# Side-chain requirements of a minibinder against Tsi6

The target was a Tsi6 domain-containing protein from *Pseudomonas*. Its binding site comprised two helical segments and their adjoining loops, where aliphatic and aromatic side chains lay among charged ones.

Target sequence: MKKAIDYIDDAISMTRSRLETGSRDAVYSGLLYNLEFLRNVVLGVEKDKAQLHRLKIFVWPAEDFHRDDPEHSDALAIADHIRDQIARGLKIQLPDGQPPESLSNYR

Starting 71-residue minibinder: SSLAEIIAEILAKELGLSEEEKEKVRKLAEEAIKEEGFPEEVDPDDKPFINFVTFNLVASNDELARIWKDN

Predicted complex (target, then binder):
Amino acid sequence: MKKAIDYIDDAISMTRSRLETGSRDAVYSGLLYNLEFLRNVVLGVEKDKAQLHRLKIFVWPAEDFHRDDPEHSDALAIADHIRDQIARGLKIQLPDGQPPESLSNYR
Amino acid sequence: SSLAEIIAEILAKELGLSEEEKEKVRKLAEEAIKEEGFPEEVDPDDKPFINFVTFNLVASNDELARIWKDN
């Protein structure tokens, strides 16, 4: 079963791959920074959860981005959903429907 | 250095924009920088900050996002 951290790590891996293999894109570098911040919140390393309200985990105009890079778009959408749930103090709901017990311990 | 000019240079180079399209991006970035409260001047060597702002503008401005996607 995948946990929240596993989905965030997938998004990070895909973003890093796009940055390294084809495009030197300021946009992907900035996105990677924000995903790493989210990862640190999930791990309990970063304590300031209030920044999650302003943290952009990009979900481009969904139709266009999803058409061009559906795998990366889907991974980012899941990461952004996790960010939003943590920022709002909600129970995290993952695509497989299993709530991550470890995230509730970090709040 | 002008943050809007630097971002326009970066995006024009990465996306292969014409000079006309680059100037459109510069104007959009200038307005978005002010709207978001980012500094208008930056150390051109502060690449992590410049990349951070570039992403935030593309993520928050529909016209910049479409330019980025369409190229």

All structures and outcomes described here were computed predictions, untested by experiment. Each variant was made from, and compared with, the best design so far, termed the template. Target residues are labelled as such, and all others belong to the binder.

## Variant 1

When Thr54 to Ile and Trp68 to Phe were introduced, the predicted complex was weaker, and the starting design remained the template. Thr54, in helix 3, had rested against target Ala26, and Trp68, in helix 4, against target Val27 and Tyr28. The variant could not be placed reliably, and neither mutation could be blamed alone.

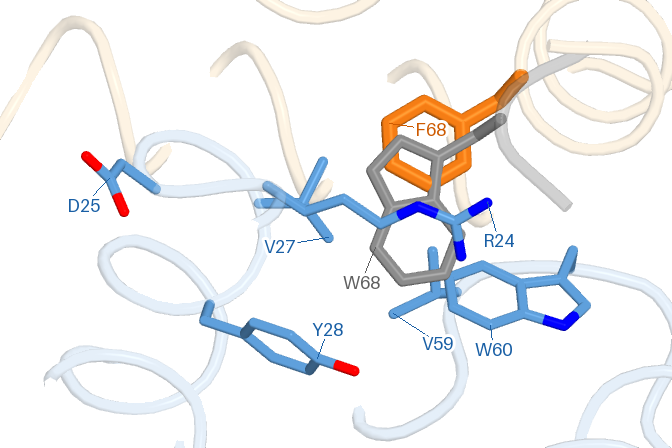
Trp68 to Phe near target Val27 and Tyr28, with the old side chain gray, the new one orange and target residues blue. Only one of the repeated predictions is pictured each time, with dashes for its possible hydrogen bonds; only those that persist from model to model count as bonds in the text.

## Variant 2

Once Glu14 to Trp and Ser60 to Trp were introduced, the modelled interaction weakened. Glu14, in helix 1, had hydrogen-bonded to the backbone of target Ala26, while Ser60, in helix 3, had met target Lys56. The bulky indoles may not have fitted, but no dependable pose was available to show this.

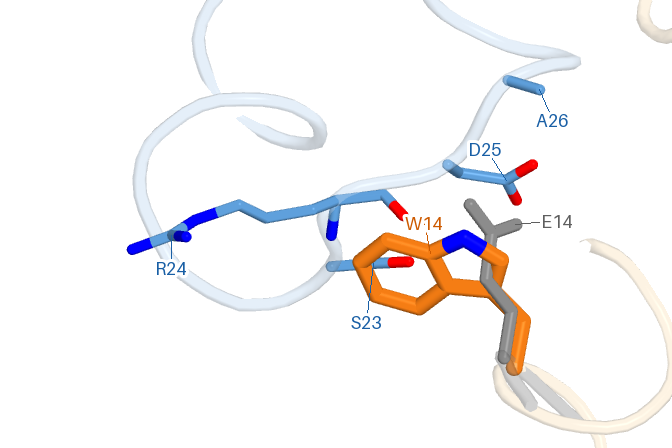
Glu14 to Trp, overlaid on the template's pose, beside target Arg24, Asp25 and Ala26.

## Variant 3

The binder was changed by Ala65 to Tyr, and a large enhancement of predicted binding followed. In helix 4, alanine had only grazed target Trp60 and Pro61. Tyrosine packed against both, reached target Phe65 and hydrogen-bonded to target Asp68. Its ring probably filled an underused hydrophobic patch whose acidic edge suited a hydroxyl. This variant became the template.

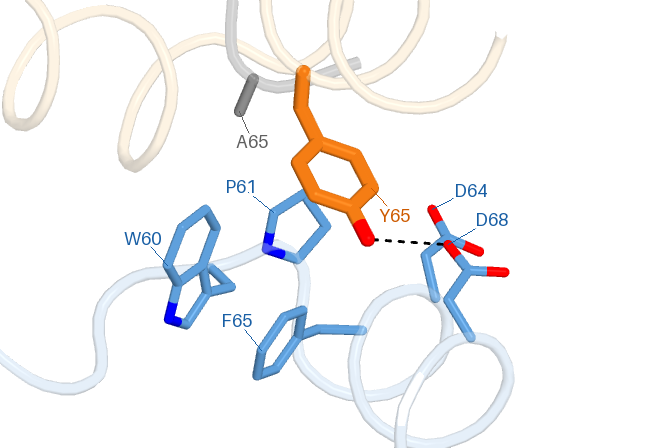
Ala65 to Tyr among target Trp60, Pro61, Phe65 and Asp68.

## Variant 4

With Lys69 mutated to Asp, the design became a weaker binder in the model. This helix 4 lysine had lain against target Asp68 and formed a backbone hydrogen bond with target Arg24. Aspartate kept neither contact and brought a negative charge near target Asp68, suggesting repulsion.

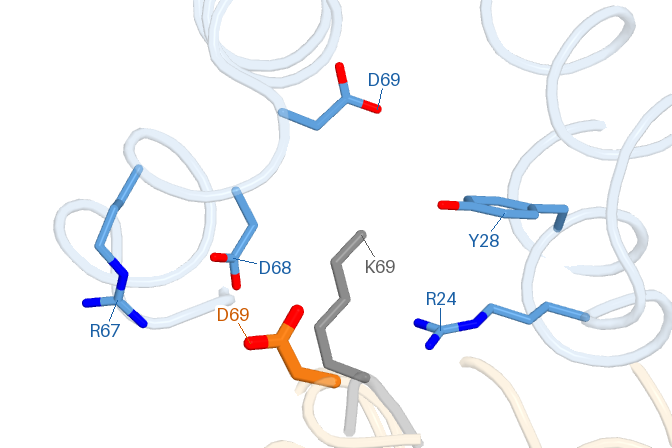
Lys69 to Asp near target Arg24 and Asp68.

## Variant 5

The predicted effect of Glu14 to Tyr was to weaken binding greatly. Glutamate had contacted target Arg24 and Asp25 and hydrogen-bonded to the backbone of target Asp25 and Ala26. A phenol presumably could not reproduce those bonds, although the variant's position on the target was uncertain.

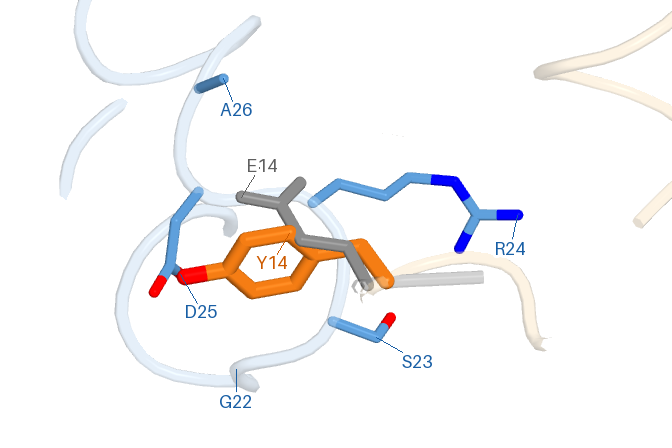
Glu14 to Tyr, overlaid on the template's pose, beside target Arg24, Asp25 and Ala26.

## Variant 6

When Trp68 to Phe was introduced alone, the computed complex was much weaker. Phenylalanine retained contact with target Arg24, Val27 and Trp60 but lost target Tyr28, while Lys69 shifted from target Asp68 to target Asp64. The larger indole seemed necessary to span this surface.

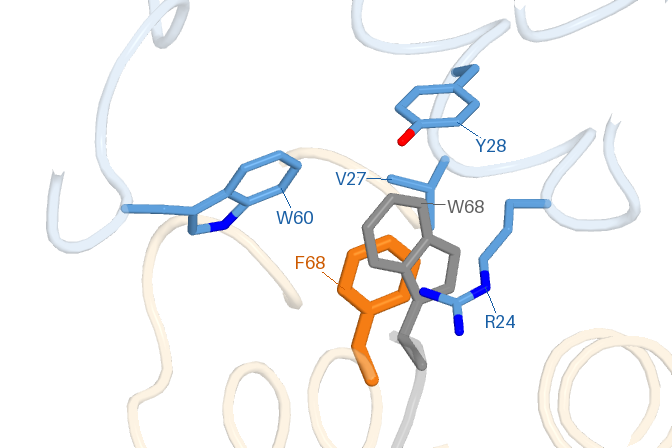
Trp68 to Phe among target Arg24, Val27, Tyr28 and Trp60.

## Variant 7

Once Asn71 to Trp was introduced, the predicted interaction weakened. The terminal asparagine had only brushed target Arg24, and tryptophan found no lasting partner. The salt bridge from Arg66 to target Asp64 also disappeared, though the contacts did not reveal why.

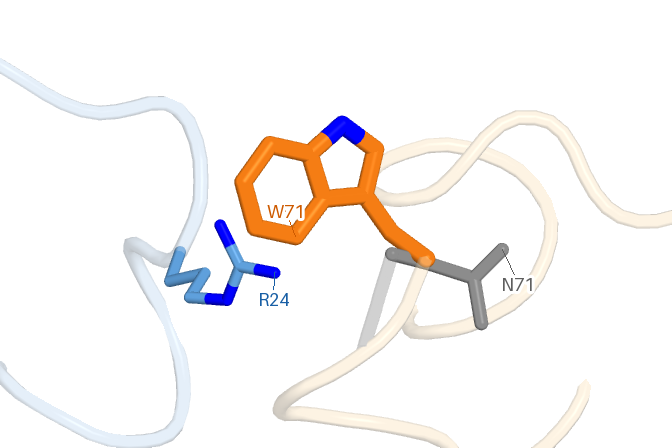
Asn71 to Trp with target Arg24.

## Variant 8

The binder was changed by Glu14 to Arg, and severe impairment of predicted binding followed. No reliable pose emerged. Although arginine removed the like-charge pairing with target Asp25, its side chain donates hydrogen bonds, so glutamate's ability to accept them from the target backbone apparently mattered more.

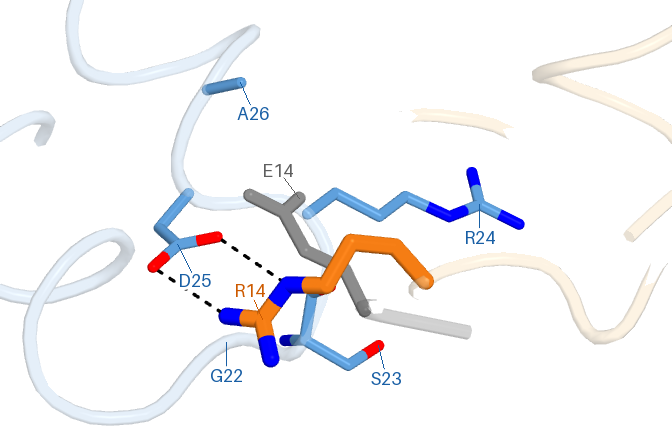
Glu14 to Arg near target Arg24, Asp25 and Ala26.

## Variant 9

With Tyr65 mutated to Met, the design was expected to be a far weaker binder. Methionine still touched target Trp60 but lost target Pro61, Phe65 and the hydrogen bond to target Asp68. Nearby, Lys69 replaced Arg66 in the salt bridge to target Asp64. A flexible hydrophobic chain appeared a poor substitute for the ring and hydroxyl.

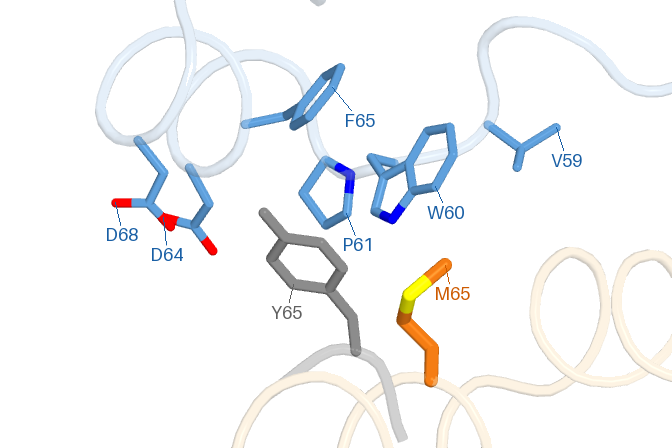
Tyr65 to Met among target Trp60, Pro61, Phe65 and Asp68.

## Variant 10

Together, Phe55 to Glu and Trp68 to Tyr greatly weakened modelled binding. From helix 3, Phe55 had engaged target Val27, Gly30, Leu31, Lys56 and Trp60. A carboxylate would probably be costly on this largely nonpolar surface, but the indole was lost too, and the bound arrangement was unresolved.

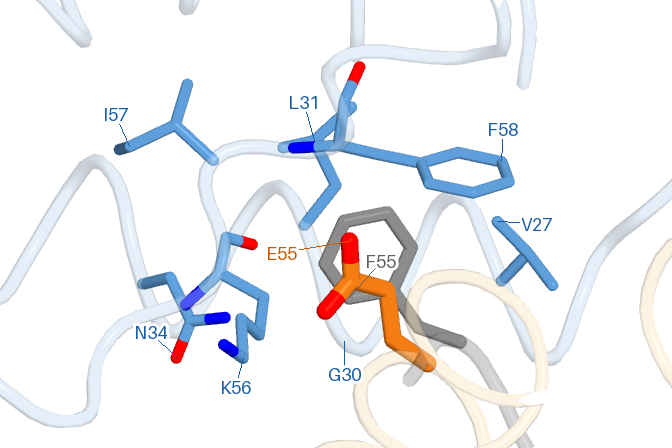
Phe55 to Glu near target Val27, Gly30, Leu31 and Lys56.

## Variant 11

When Val58 to Tyr and Ala59 to Trp were introduced, the predicted complex was far weaker. These small helix 3 residues had sat against target Val27 and Trp60, respectively. Two large rings may have crowded a close fit, though no trustworthy pose confirmed this.

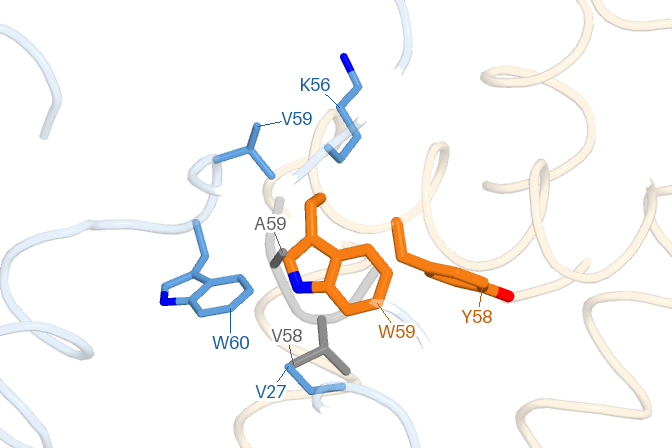
Val58 to Tyr and Ala59 to Trp near target Val27, Lys56, Val59 and Trp60.

## Variant 12

Once Asn56 to Trp and Tyr65 to Met were introduced, the computed interaction weakened sharply. Asn56, in helix 3, had touched target Lys56, and the new contacts could not be assigned. Met65 had already been damaging alone, leaving the tryptophan's contribution unclear.

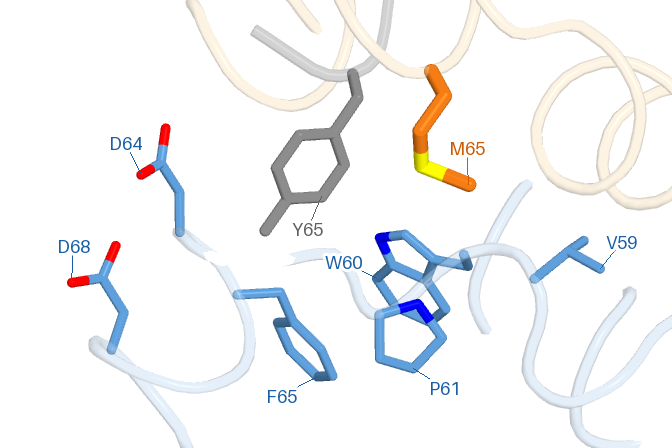
Tyr65 to Met beside target Trp60, Pro61, Phe65 and Asp68.

## Variant 13

The binder was changed by Trp68 to Ile, and predicted binding was heavily impaired. No convincing pose remained. The short, branched chain probably could not cover target Arg24, Val27, Tyr28 and Trp60 as the indole had, consistent with the phenylalanine result.

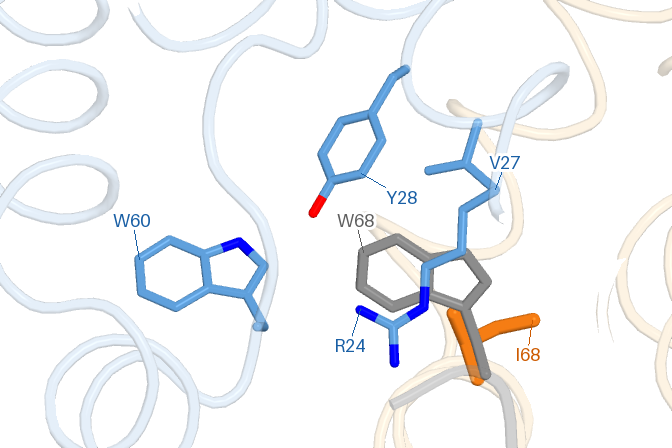
Trp68 to Ile among target Arg24, Val27, Tyr28 and Trp60.

## Variant 14

With Glu14 to Asp and Val58 to Ile, the design became a much weaker binder in the model. Aspartate may have been too short to reach the backbone of target Asp25 and Ala26, or isoleucine too large beside target Val27. The pose was uncertain, and the two effects were inseparable.

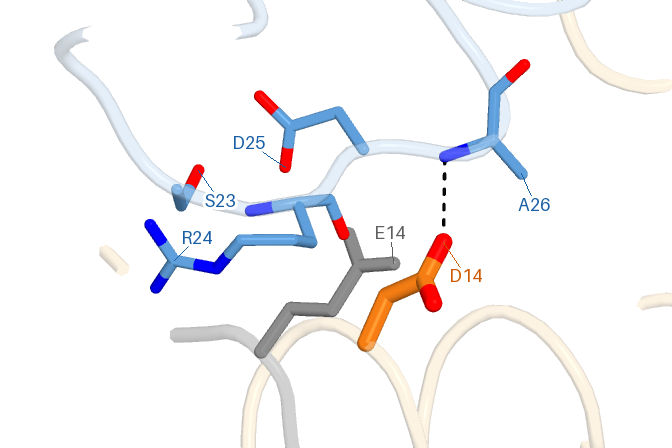
Glu14 to Asp near target Arg24, Asp25 and Ala26.

## Variant 15

The predicted effect of Ala59 to Trp with Trp68 to Tyr was to weaken binding greatly. Both original residues had contacted target Trp60, and the variant could not be positioned with confidence. Crowding at position 59 and reduced coverage at position 68 were both plausible causes.

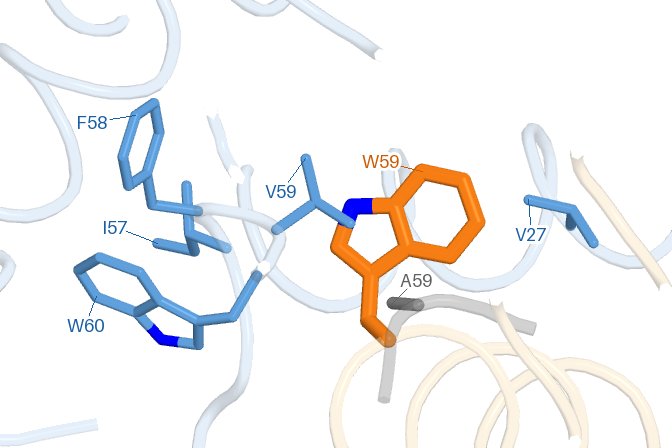
Ala59 to Trp near target Val27, Val59 and Trp60.

## Variant 16

When Asn51 to Ala and Trp68 to Glu were introduced, the modelled complex was far weaker, and its geometry was doubtful. Asn51, in helix 3, had met target Ala26 and Ser29. Given the earlier single mutations, losing the indole could have sufficed, so little could be inferred about alanine.

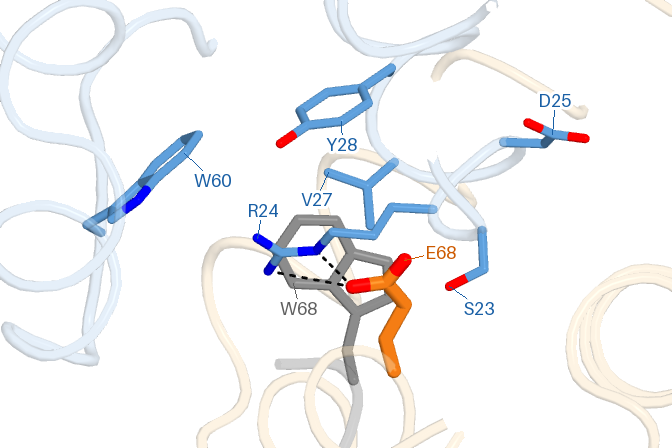
Trp68 to Glu near target Arg24, Val27, Tyr28 and Trp60.

## Variant 17

The binder was changed by Glu21 to Lys and Asp62 to Lys, and a large enhancement of predicted binding followed. Position 21, in helix 2, had no persistent target contact before or after. In helix 4, Asp62 had scarcely reached target Pro61, whereas lysine lay against it and formed a salt bridge with target Asp64, which Tyr65 now also touched. This suggested better charge complementarity, although neither mutation was isolated. Both entered the template.

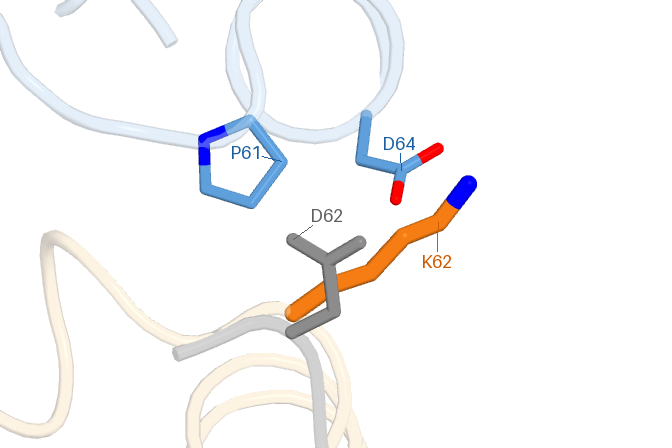
Asp62 to Lys beside target Pro61 and Asp64.

## Variant 18

With Phe52 mutated to Gln, the design became a tighter binder in the model. This helix 3 phenylalanine had only skimmed target Gly30 and Asn34. Glutamine packed against target Tyr33 and hydrogen-bonded to target Asn34, suggesting that an amide better suited this polar spot. Pro48 gained contact with target Tyr33 and Phe55 with target Ile57, although the Lys62 salt bridge was lost. The mutation was carried forward.

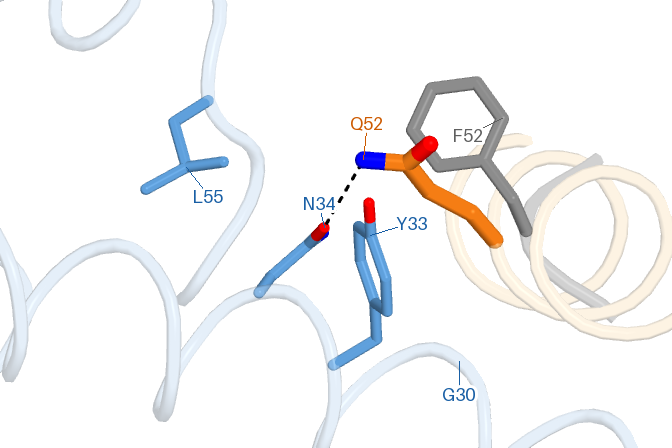
Phe52 to Gln near target Gly30, Tyr33 and Asn34.

## Variant 19

Together, Arg66 to Lys and Trp68 to Phe greatly weakened predicted binding. Arg66, in helix 4, had formed salt bridges with target Asp64 and Asp68, whereas lysine held no stable contact. Phe68 again lost target Tyr28. Because that mutation had been damaging alone, the cost of the lysine remained uncertain.

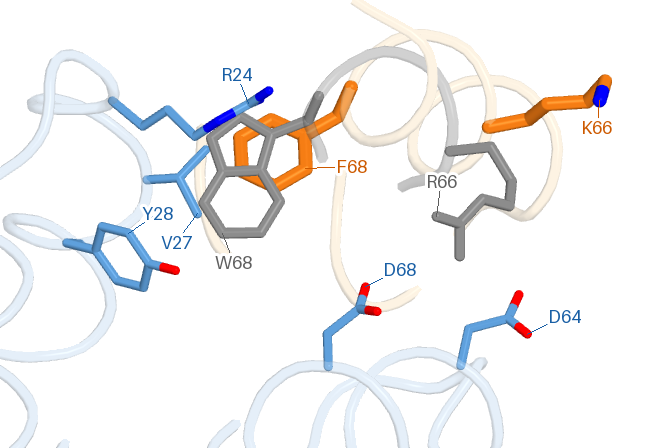
Arg66 to Lys and Trp68 to Phe with target Arg24, Val27, Tyr28, Asp64 and Asp68.

## The resulting design and the target's preferences

Variant 18 was the best overall and was predicted to bind far better than the starting design. It carried Glu21 to Lys, Phe52 to Gln, Asp62 to Lys and Ala65 to Tyr.

Final sequence: SSLAEIIAEILAKELGLSEEKKEKVRKLAEEAIKEEGFPEEVDPDDKPFINQVTFNLVASNKELYRIWKDN

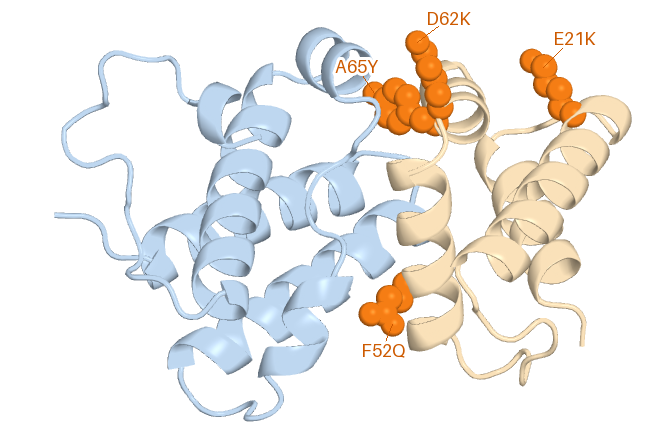
The final complex, with the target pale blue, the binder pale orange and side chains differing from the start as orange spheres.

Single mutations gave the clearest guidance. The predictions favored glutamate at position 14 to bond with the backbone of target Asp25 and Ala26, tyrosine at 65 to join target Pro61, Phe65 and Asp68, and tryptophan at 68 to span target Arg24, Val27 and Tyr28. At position 52, opposite target Asn34, glutamine was preferred to phenylalanine.

Less directly, they favored keeping a hydrophobic Phe55 against target Val27, Gly30 and Leu31, with small residues at 58 and 59. Basic side chains at 62, 66 and 69 appeared to suit the region around target Asp64 and Asp68. The predictions argued against placing an acid beside that acidic patch, shrinking the aromatic anchors, adding bulk along the close-fitting face of helix 3, or sacrificing backbone hydrogen bonds merely to match a neighbouring charge.